User: The target is an Ig-like domain-containing protein from Nonomuraea: MKSMRAALVVGAMGAVAMMGAPASASVTAFASASTPAASVTTSAAEALVATCSKGSYRLKVIVTYINTTFGHRFSRVHWTASGGPTTVKVSLVQDRGGLPDAEFLATVITGNSGSRAISATRPMAHRVFVKLAGRNGVTSCVGQSGVV
The starting design is a 75-residue minibinder: NNDDDGGGDEARDRRILRRMARAYMRARSKRAKKRALRRIIRELLNDGNQPVEDDIVDSYYRMIKRYVRRLRRQQ

Structure prediction before any mutation:
Amino acid sequence: MKSMRAALVVGAMGAVAMMGAPASASVTAFASASTPAASVTTSAAEALVATCSKGSYRLKVIVTYINTTFGHRFSRVHWTASGGPTTVKVSLVQDRGGLPDAEFLATVITGNSGSRAISATRPMAHRVFVKLAGRNGVTSCVGQSGVV
Amino acid sequence: NNDDDGGGDEARDRRILRRMARAYMRARSKRAKKRALRRIIRELLNDGNQPVEDDIVDSYYRMIKRYVRRLRRQQ
Repeated sequence: MKSMRAALVVGAMGAVAMMGAPASASVTAFASASTPAASVTTSAAEALVATCSKGSYRLKVIVTYINTTFGHRFSRVHWTASGGPTTVKVSLVQDRGGLPDAEFLATVITGNSGSRAISATRPMAHRVFVKLAGRNGVTSCVGQSGVV
Repeated sequence: NNDDDGGGDEARDRRILRRMARAYMRARSKRAKKRALRRIIRELLNDGNQPVEDDIVDSYYRMIKRYVRRLRRQQ
């Protein structure tokens, strides 16, 4: 028993407990008075994770969101960086398939670590990912998350 | 749980969903439905002065159309 995929594929519940292990996501379910189909719209926390590194410069960004009736609601950016003081542009981007990507939120963060509230909602049908562009002095790196 | 501050947001979302459904059902043409929805979507997105793009309106139009059809089938 070595598979971690079952814990990652349970998207409907969004069980994000501590982000400590893939299977330890916290499950937060809102009671819904809507139709049975809408009752599967649990609001467990989800995350988009992007990393990049170059030399000793390492950057990790976590953007948290929940899935609601109206789509992905993004609520917070967490970051950690090592290898020196950092400035990072964090972008939430829609992948439009054969069209150019569309950035719908950008924020610039500084420091070795922190957390910042954000607010953006995008329809569930939109494919969304996080892009990073980080810099500490002359060293830079770029990265992106998976798409949801 | 108390760690989740989404309780007030869920009630607000239900109010907006009902408002969208009513606007959809009240308007007589597809164009009028999208126009009415655009006003509500602007409030939902809370983006200030940014215009609501047509592909966003189209996405929510499809969602509400599906939602209203489901409600009608369940009756």
How does it sit?

Advisor: Its three helices gather around target Phe70, which touches binder Asp13, Ile16, Leu17, Met20, Leu44, Tyr60 and Met63. Binder Asp9 and Asp13 form salt bridges with target Arg73, while helix 3 lies against target Pro123 and His126. All structures and outcomes here are computed predictions about the interface, not measurements.

User: Binder Leu45 in helix 2 touches target Thr121; Leu71 in helix 3 has no lasting contact. Is p.Leu45Phe with p.Leu71Ile likely to gain or lose affinity?

Advisor: Likely to lose it. No reliable pose emerges. The ring may crowd Thr121, though either mutation could be responsible.

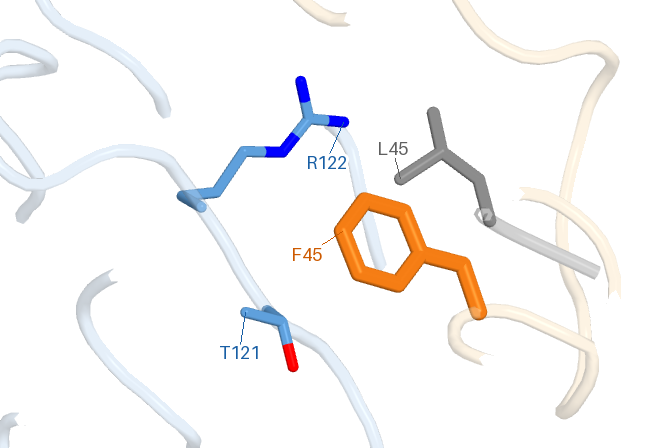
p.Leu45Phe near target Thr121 and Arg122, with the old side chain gray, the new one orange and target residues blue. Each close-up shows one of several predicted models, with close polar atoms joined by dashes; the text counts only contacts that most of the models share.

User: Glu10 in helix 1 is free, while Ser59 in helix 3 touches target Pro123 and hydrogen-bonds to His126. Would p.Glu10Trp with p.Ser59Phe make a stronger or weaker candidate?

Advisor: Weaker, the predictions suggest. Its placement is uncertain, and either large ring might be hard to accommodate.

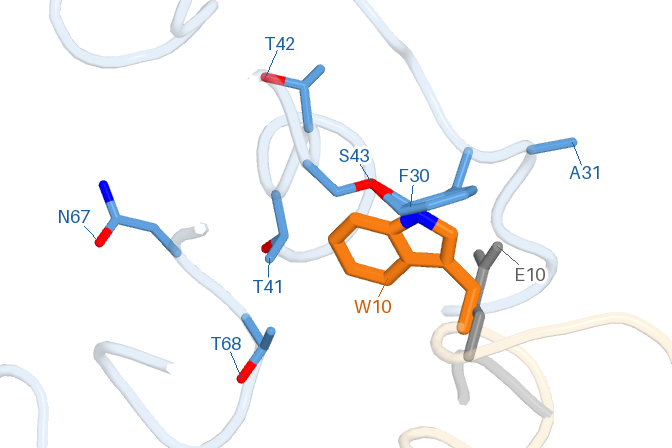
p.Glu10Trp on the baseline pose, near target Thr42, Asn67 and Thr68.

User: Neither Lys33 in helix 2 nor loop residue Glu53 engages the target. Does p.Lys33Arg with p.Glu53Gln retain, exceed or fall short of baseline binding?

Advisor: It is predicted to exceed it and becomes the baseline. Neither new residue makes steady contact, but the pose shifts: binder Asp47 pairs with target Arg122, and binder Asp55 hydrogen-bonds to target Gln94. The benefit seems indirect.

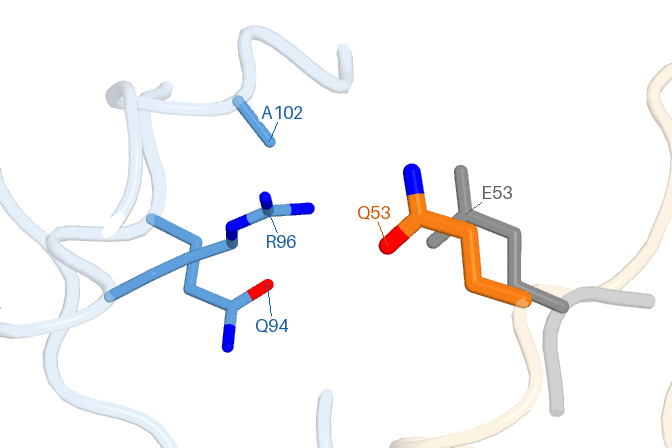
p.Glu53Gln near target Gln94, Arg96 and Ala102.

User: Leu44 in helix 2 rests against target Phe70. Would you expect p.Leu44Phe to loosen the hold?

Advisor: Yes, greatly, in the model, with no dependable pose. The pocket around Phe70 probably lacks room for another ring.

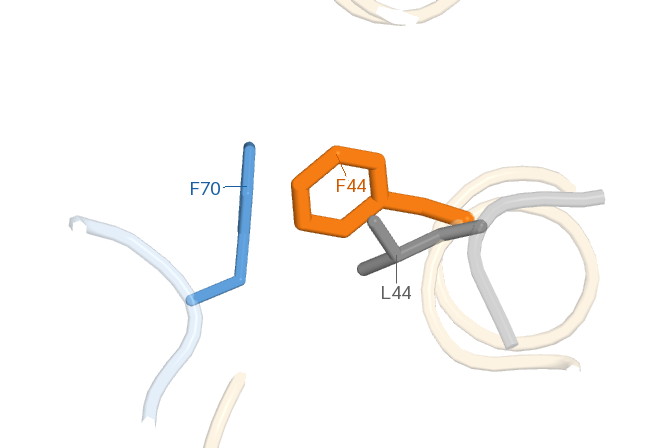
p.Leu44Phe on the baseline pose, beside target Phe70.

User: Ile16 in helix 1 touches target Phe70; Ile56 in helix 3 touches target Arg122, Pro123 and His126. Will binding be less tight after p.Ile16Val with p.Ile56Phe?

Advisor: Yes, far less by prediction, and the pose is unresolved. Valine could leave a gap, or phenylalanine could crowd its neighbours.

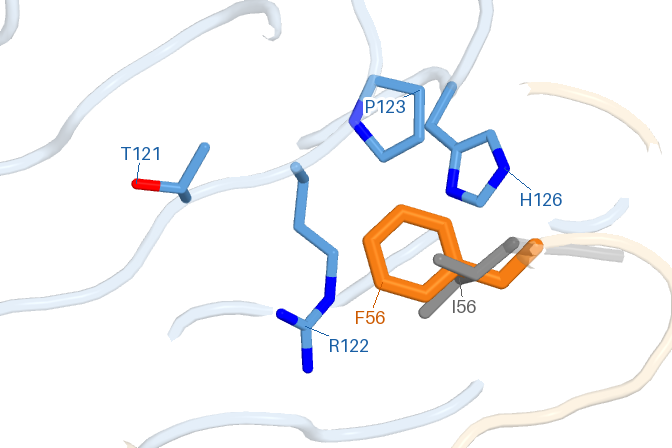
p.Ile56Phe on the baseline pose, near target Arg122, Pro123 and His126.

User: Ala27 sits in a loop without target contact. Does p.Ala27Gly gain or lose affinity?

Advisor: Likely neither. Glycine makes no contact either, so the methyl group appears dispensable. The baseline stays.

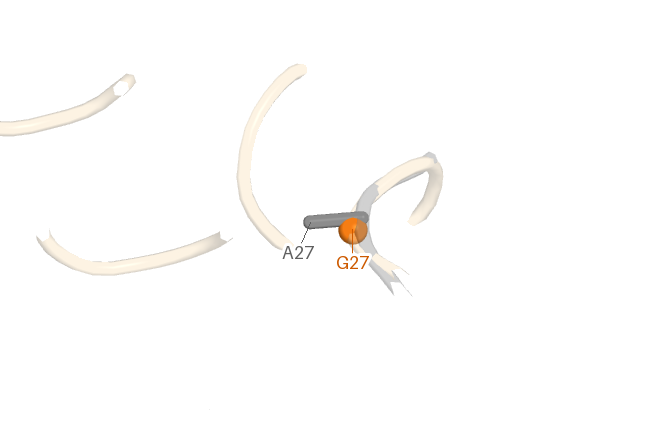
p.Ala27Gly, with no target residue close enough to draw.

User: Asp13 in helix 1 touches target Phe70 and pairs with Arg73; loop residue Gln53 is free. Is p.Asp13His with p.Gln53Ile stronger or weaker?

Advisor: Much weaker, as modelled, with no trustworthy pose. Losing the negative charge beside Arg73 is a plausible cause, though the isoleucine may contribute.

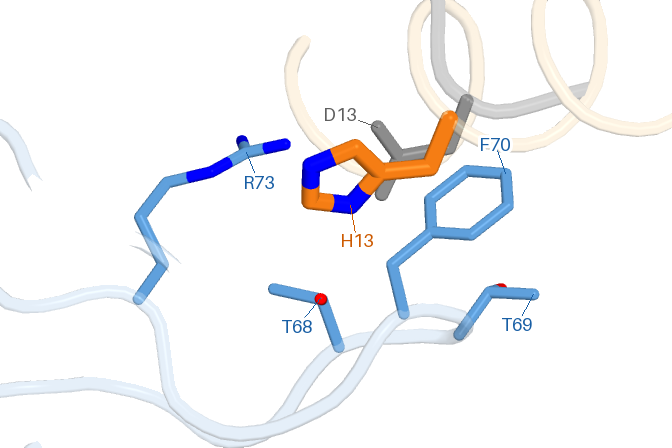
p.Asp13His on the baseline pose, near target Thr69, Phe70 and Arg73.

User: Asp9 in helix 1 pairs with target Arg73. Tyr60 in helix 3 touches target Phe70 and Pro123 and hydrogen-bonds to Phe70's backbone. How does p.Asp9Glu with p.Tyr60His compare with the baseline?

Advisor: Its predicted binding falls far short, without a clear pose. Glutamate keeps the charge, so I suspect histidine, which cannot match tyrosine's reach.

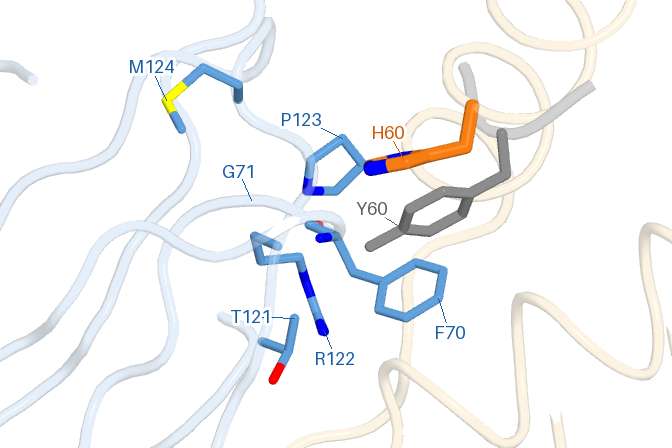
p.Tyr60His on the baseline pose, near target Phe70 and Pro123.

User: Would p.Ile56Lys, at the contact with target Arg122, Pro123 and His126, loosen the hold?

Advisor: Yes, the computed hold loosens sharply, and no convincing pose remains. Lysine brings positive charge near Arg122. Together with the phenylalanine mutant, this suggests a preference for a compact hydrophobic residue.

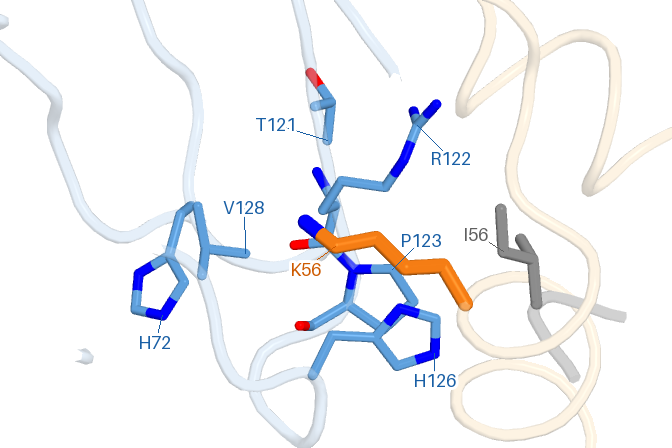
p.Ile56Lys on the baseline pose, near target Arg122, Pro123 and His126.

User: Loop residue Asp47 pairs with target Arg122, and Ser59 contacts target Pro123 and His126. Is binding less tight after p.Asp47Arg with p.Ser59Ile?

Advisor: No, it is predicted to be tighter, making this the baseline. Arg47 has no steady partner, while Ile59 touches Pro123, plausibly suiting its nonpolar ring. As the pose shifts, binder Asp55 trades target Gln94 for His126, and binder Ile56 leaves Arg122.

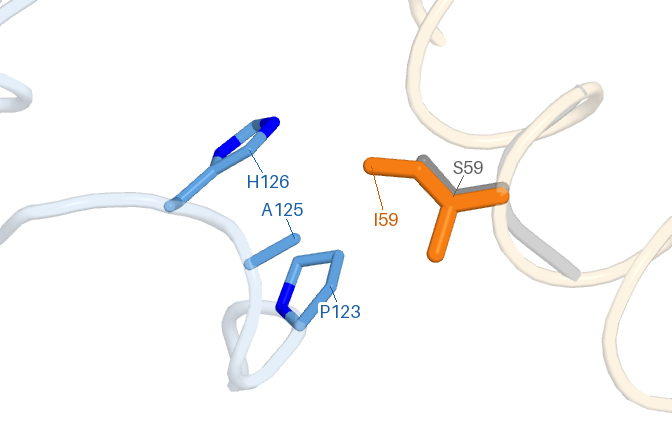
p.Ser59Ile near target Pro123, Ala125 and His126.

User: Glu10 now grazes target Thr42, and Ile16 touches target Phe70. Does p.Glu10Ala with p.Ile16Leu gain or lose affinity?

Advisor: It likely loses affinity. Ala10 touches nothing, Leu16 still meets Phe70, and the shifted pose restores binder Asp13's salt bridge with target Arg73. These contacts don't explain the loss.

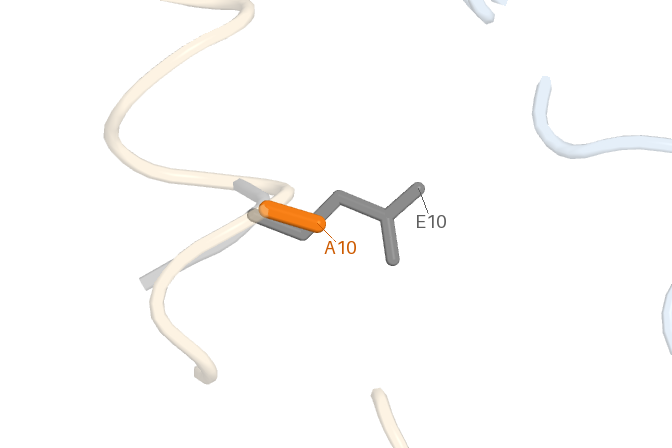
p.Glu10Ala, with no target residue close enough to draw.

User: Would p.Glu10Arg with p.Tyr60Lys, changing the contacts with target Thr42, Phe70 and Pro123, be stronger or weaker?

Advisor: Far weaker, the model suggests, and its position is uncertain. Lysine lacks the ring and hydroxyl that seem to suit Phe70, though the charge reversal at position 10 could also matter.

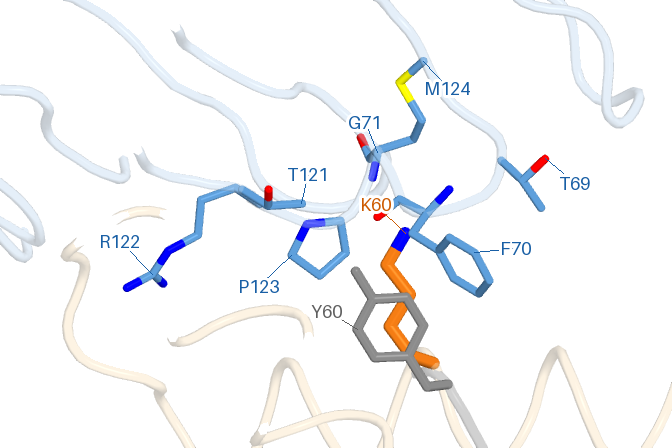
p.Tyr60Lys on the baseline pose, near target Phe70 and Pro123.

User: Arg47 has no target partner. Does p.Arg47Asp retain, exceed or fall short of baseline binding?

Advisor: It exceeds it in the prediction and becomes the baseline. Asp47 regains its salt bridge with target Arg122, and the pose shifts so that binder Leu45 swaps packing against target Thr121 for a hydrogen bond between their backbones. Opposite charges probably help, which implies that Ile59 drove the earlier gain.

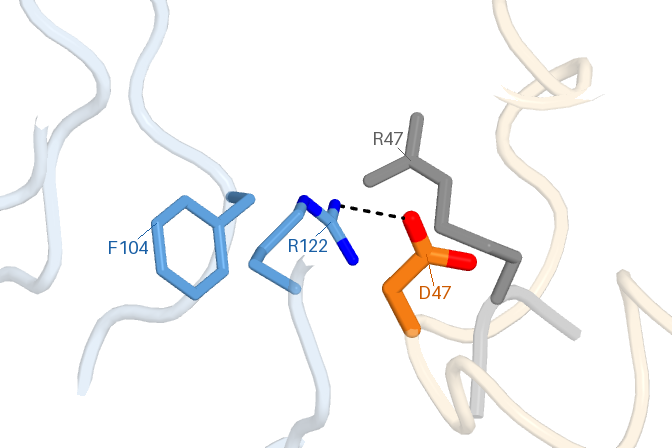
p.Arg47Asp near target Phe104 and Arg122.

User: Loop residue Asp4 is free; Leu17 in helix 1 touches target Thr69 and Phe70. Would p.Asp4Tyr with p.Leu17His loosen the hold?

Advisor: Yes, severely by prediction, leaving no credible pose. A polar histidine may disrupt the packing around Phe70, but its effect isn't isolated.

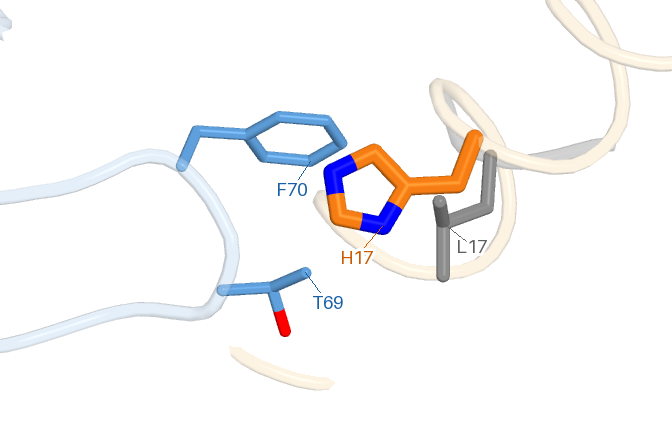
p.Leu17His on the baseline pose, beside target Thr69 and Phe70.

User: Asn1 and Asp4, in the N-terminal tail, make no contacts. Is binding less tight after p.Asn1Leu with p.Asp4Lys?

Advisor: No, about equally tight as computed, so the baseline stays. Both positions remain free. Elsewhere, binder Leu45 regains packing against target Thr121, while binder Leu17 loses target Thr69.

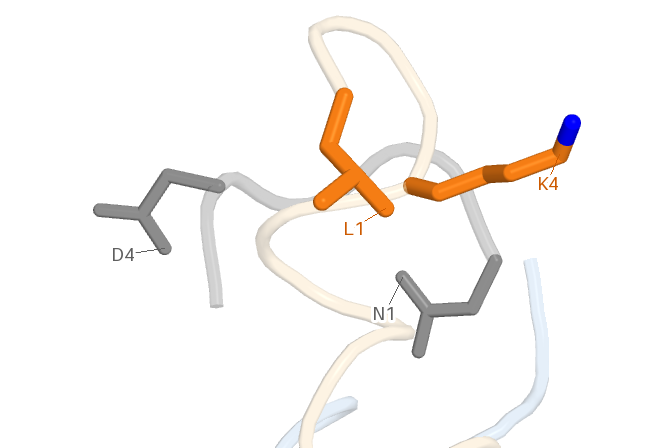
p.Asn1Leu and p.Asp4Lys, with no target residue close enough to draw.

User: Loop residue Asn46 hydrogen-bonds to target Ser119, and Tyr60 meets target Phe70 and Pro123. Does p.Asn46Tyr with p.Tyr60Met gain or lose affinity?

Advisor: It likely loses a great deal, with no settled pose. Methionine is hydrophobic but cannot replace tyrosine's hydrogen bond, and the Ser119 bond may be lost too.

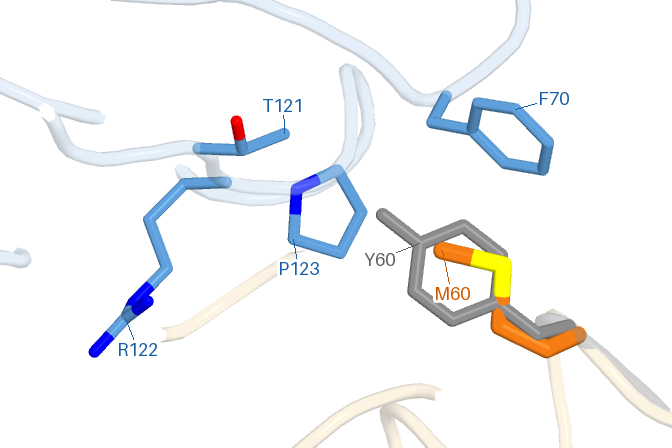
p.Tyr60Met on the baseline pose, near target Phe70 and Pro123.

User: Would p.Asn1Met, at the free N-terminus, be stronger or weaker?

Advisor: Neither; it is modelled as roughly equivalent and isn't kept. Methionine also stays clear of the target.

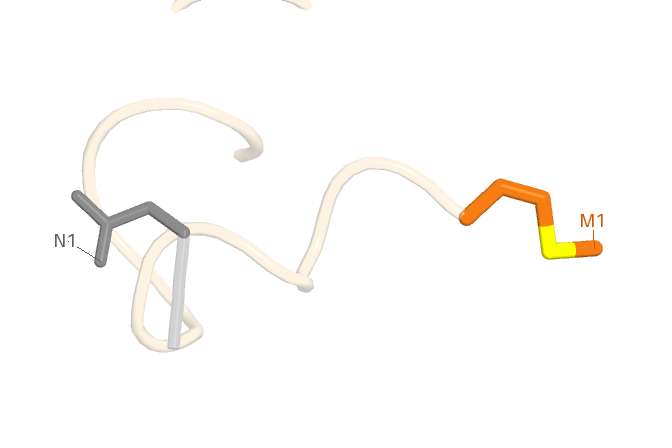
p.Asn1Met, with no target residue close enough to draw.

User: Leu17 touches target Thr69 and Phe70. Does p.Leu17Val retain baseline binding?

Advisor: It is predicted to fall far short, with no reliable pose. Valine is shorter and less comfortable in a helix. Considering histidine too, this position seems to need leucine's nonpolar reach.

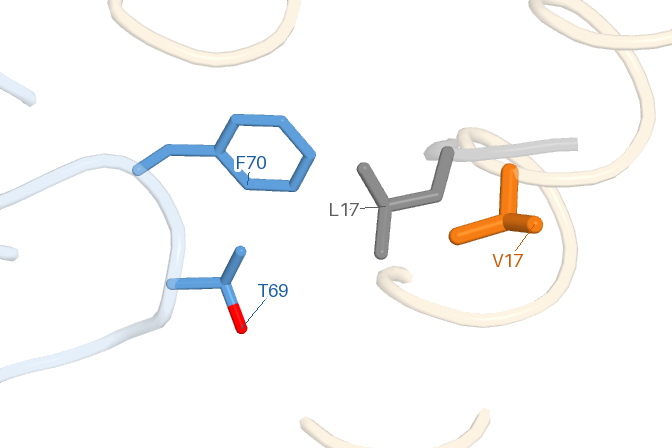
p.Leu17Val on the baseline pose, beside target Thr69 and Phe70.

User: Which design comes out best, and what does this target want?

Advisor: The best carries p.Lys33Arg, p.Glu53Gln and p.Ser59Ile: NNDDDGGGDEARDRRILRRMARAYMRARSKRARKRALRRIIRELLNDGNQPVQDDIVDIYYRMIKRYVRRLRRQQ

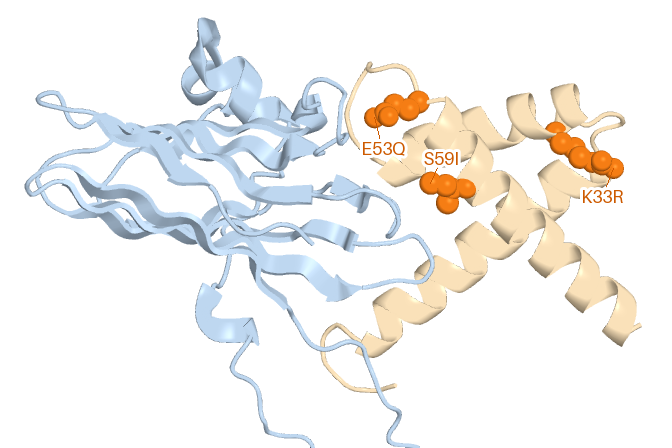
The final complex, with the target pale blue, the binder pale orange and side chains that differ from the start as orange spheres.

Its interface is confidently modelled, and its predicted binding is far better than the start's.

The predictions favor enclosing target Phe70 with aliphatic side chains at binder Ile16, Leu17, Met20, Leu44 and Met63, plus Tyr60 to bond with its backbone. Every mutant replacing Tyr60 fares far worse, although each carries a second mutation. Target Pro123 suits isoleucines at binder positions 56 and 59.

Around this core, the predictions favor acidic binder residues facing target arginines: Asp9 with Arg73, and Asp47 with Arg122. Binder Asp13, Asn46 and Asp55 add hydrogen bonds to target Thr69, Ser119 and His126, respectively, and binder Leu45 bonds to target Thr121 through the backbone. The substitutions at binder positions 1 and 27 make little difference. The changes to avoid are a ring at 44, a shorter side chain at 17, and positive charge at 47 or 56.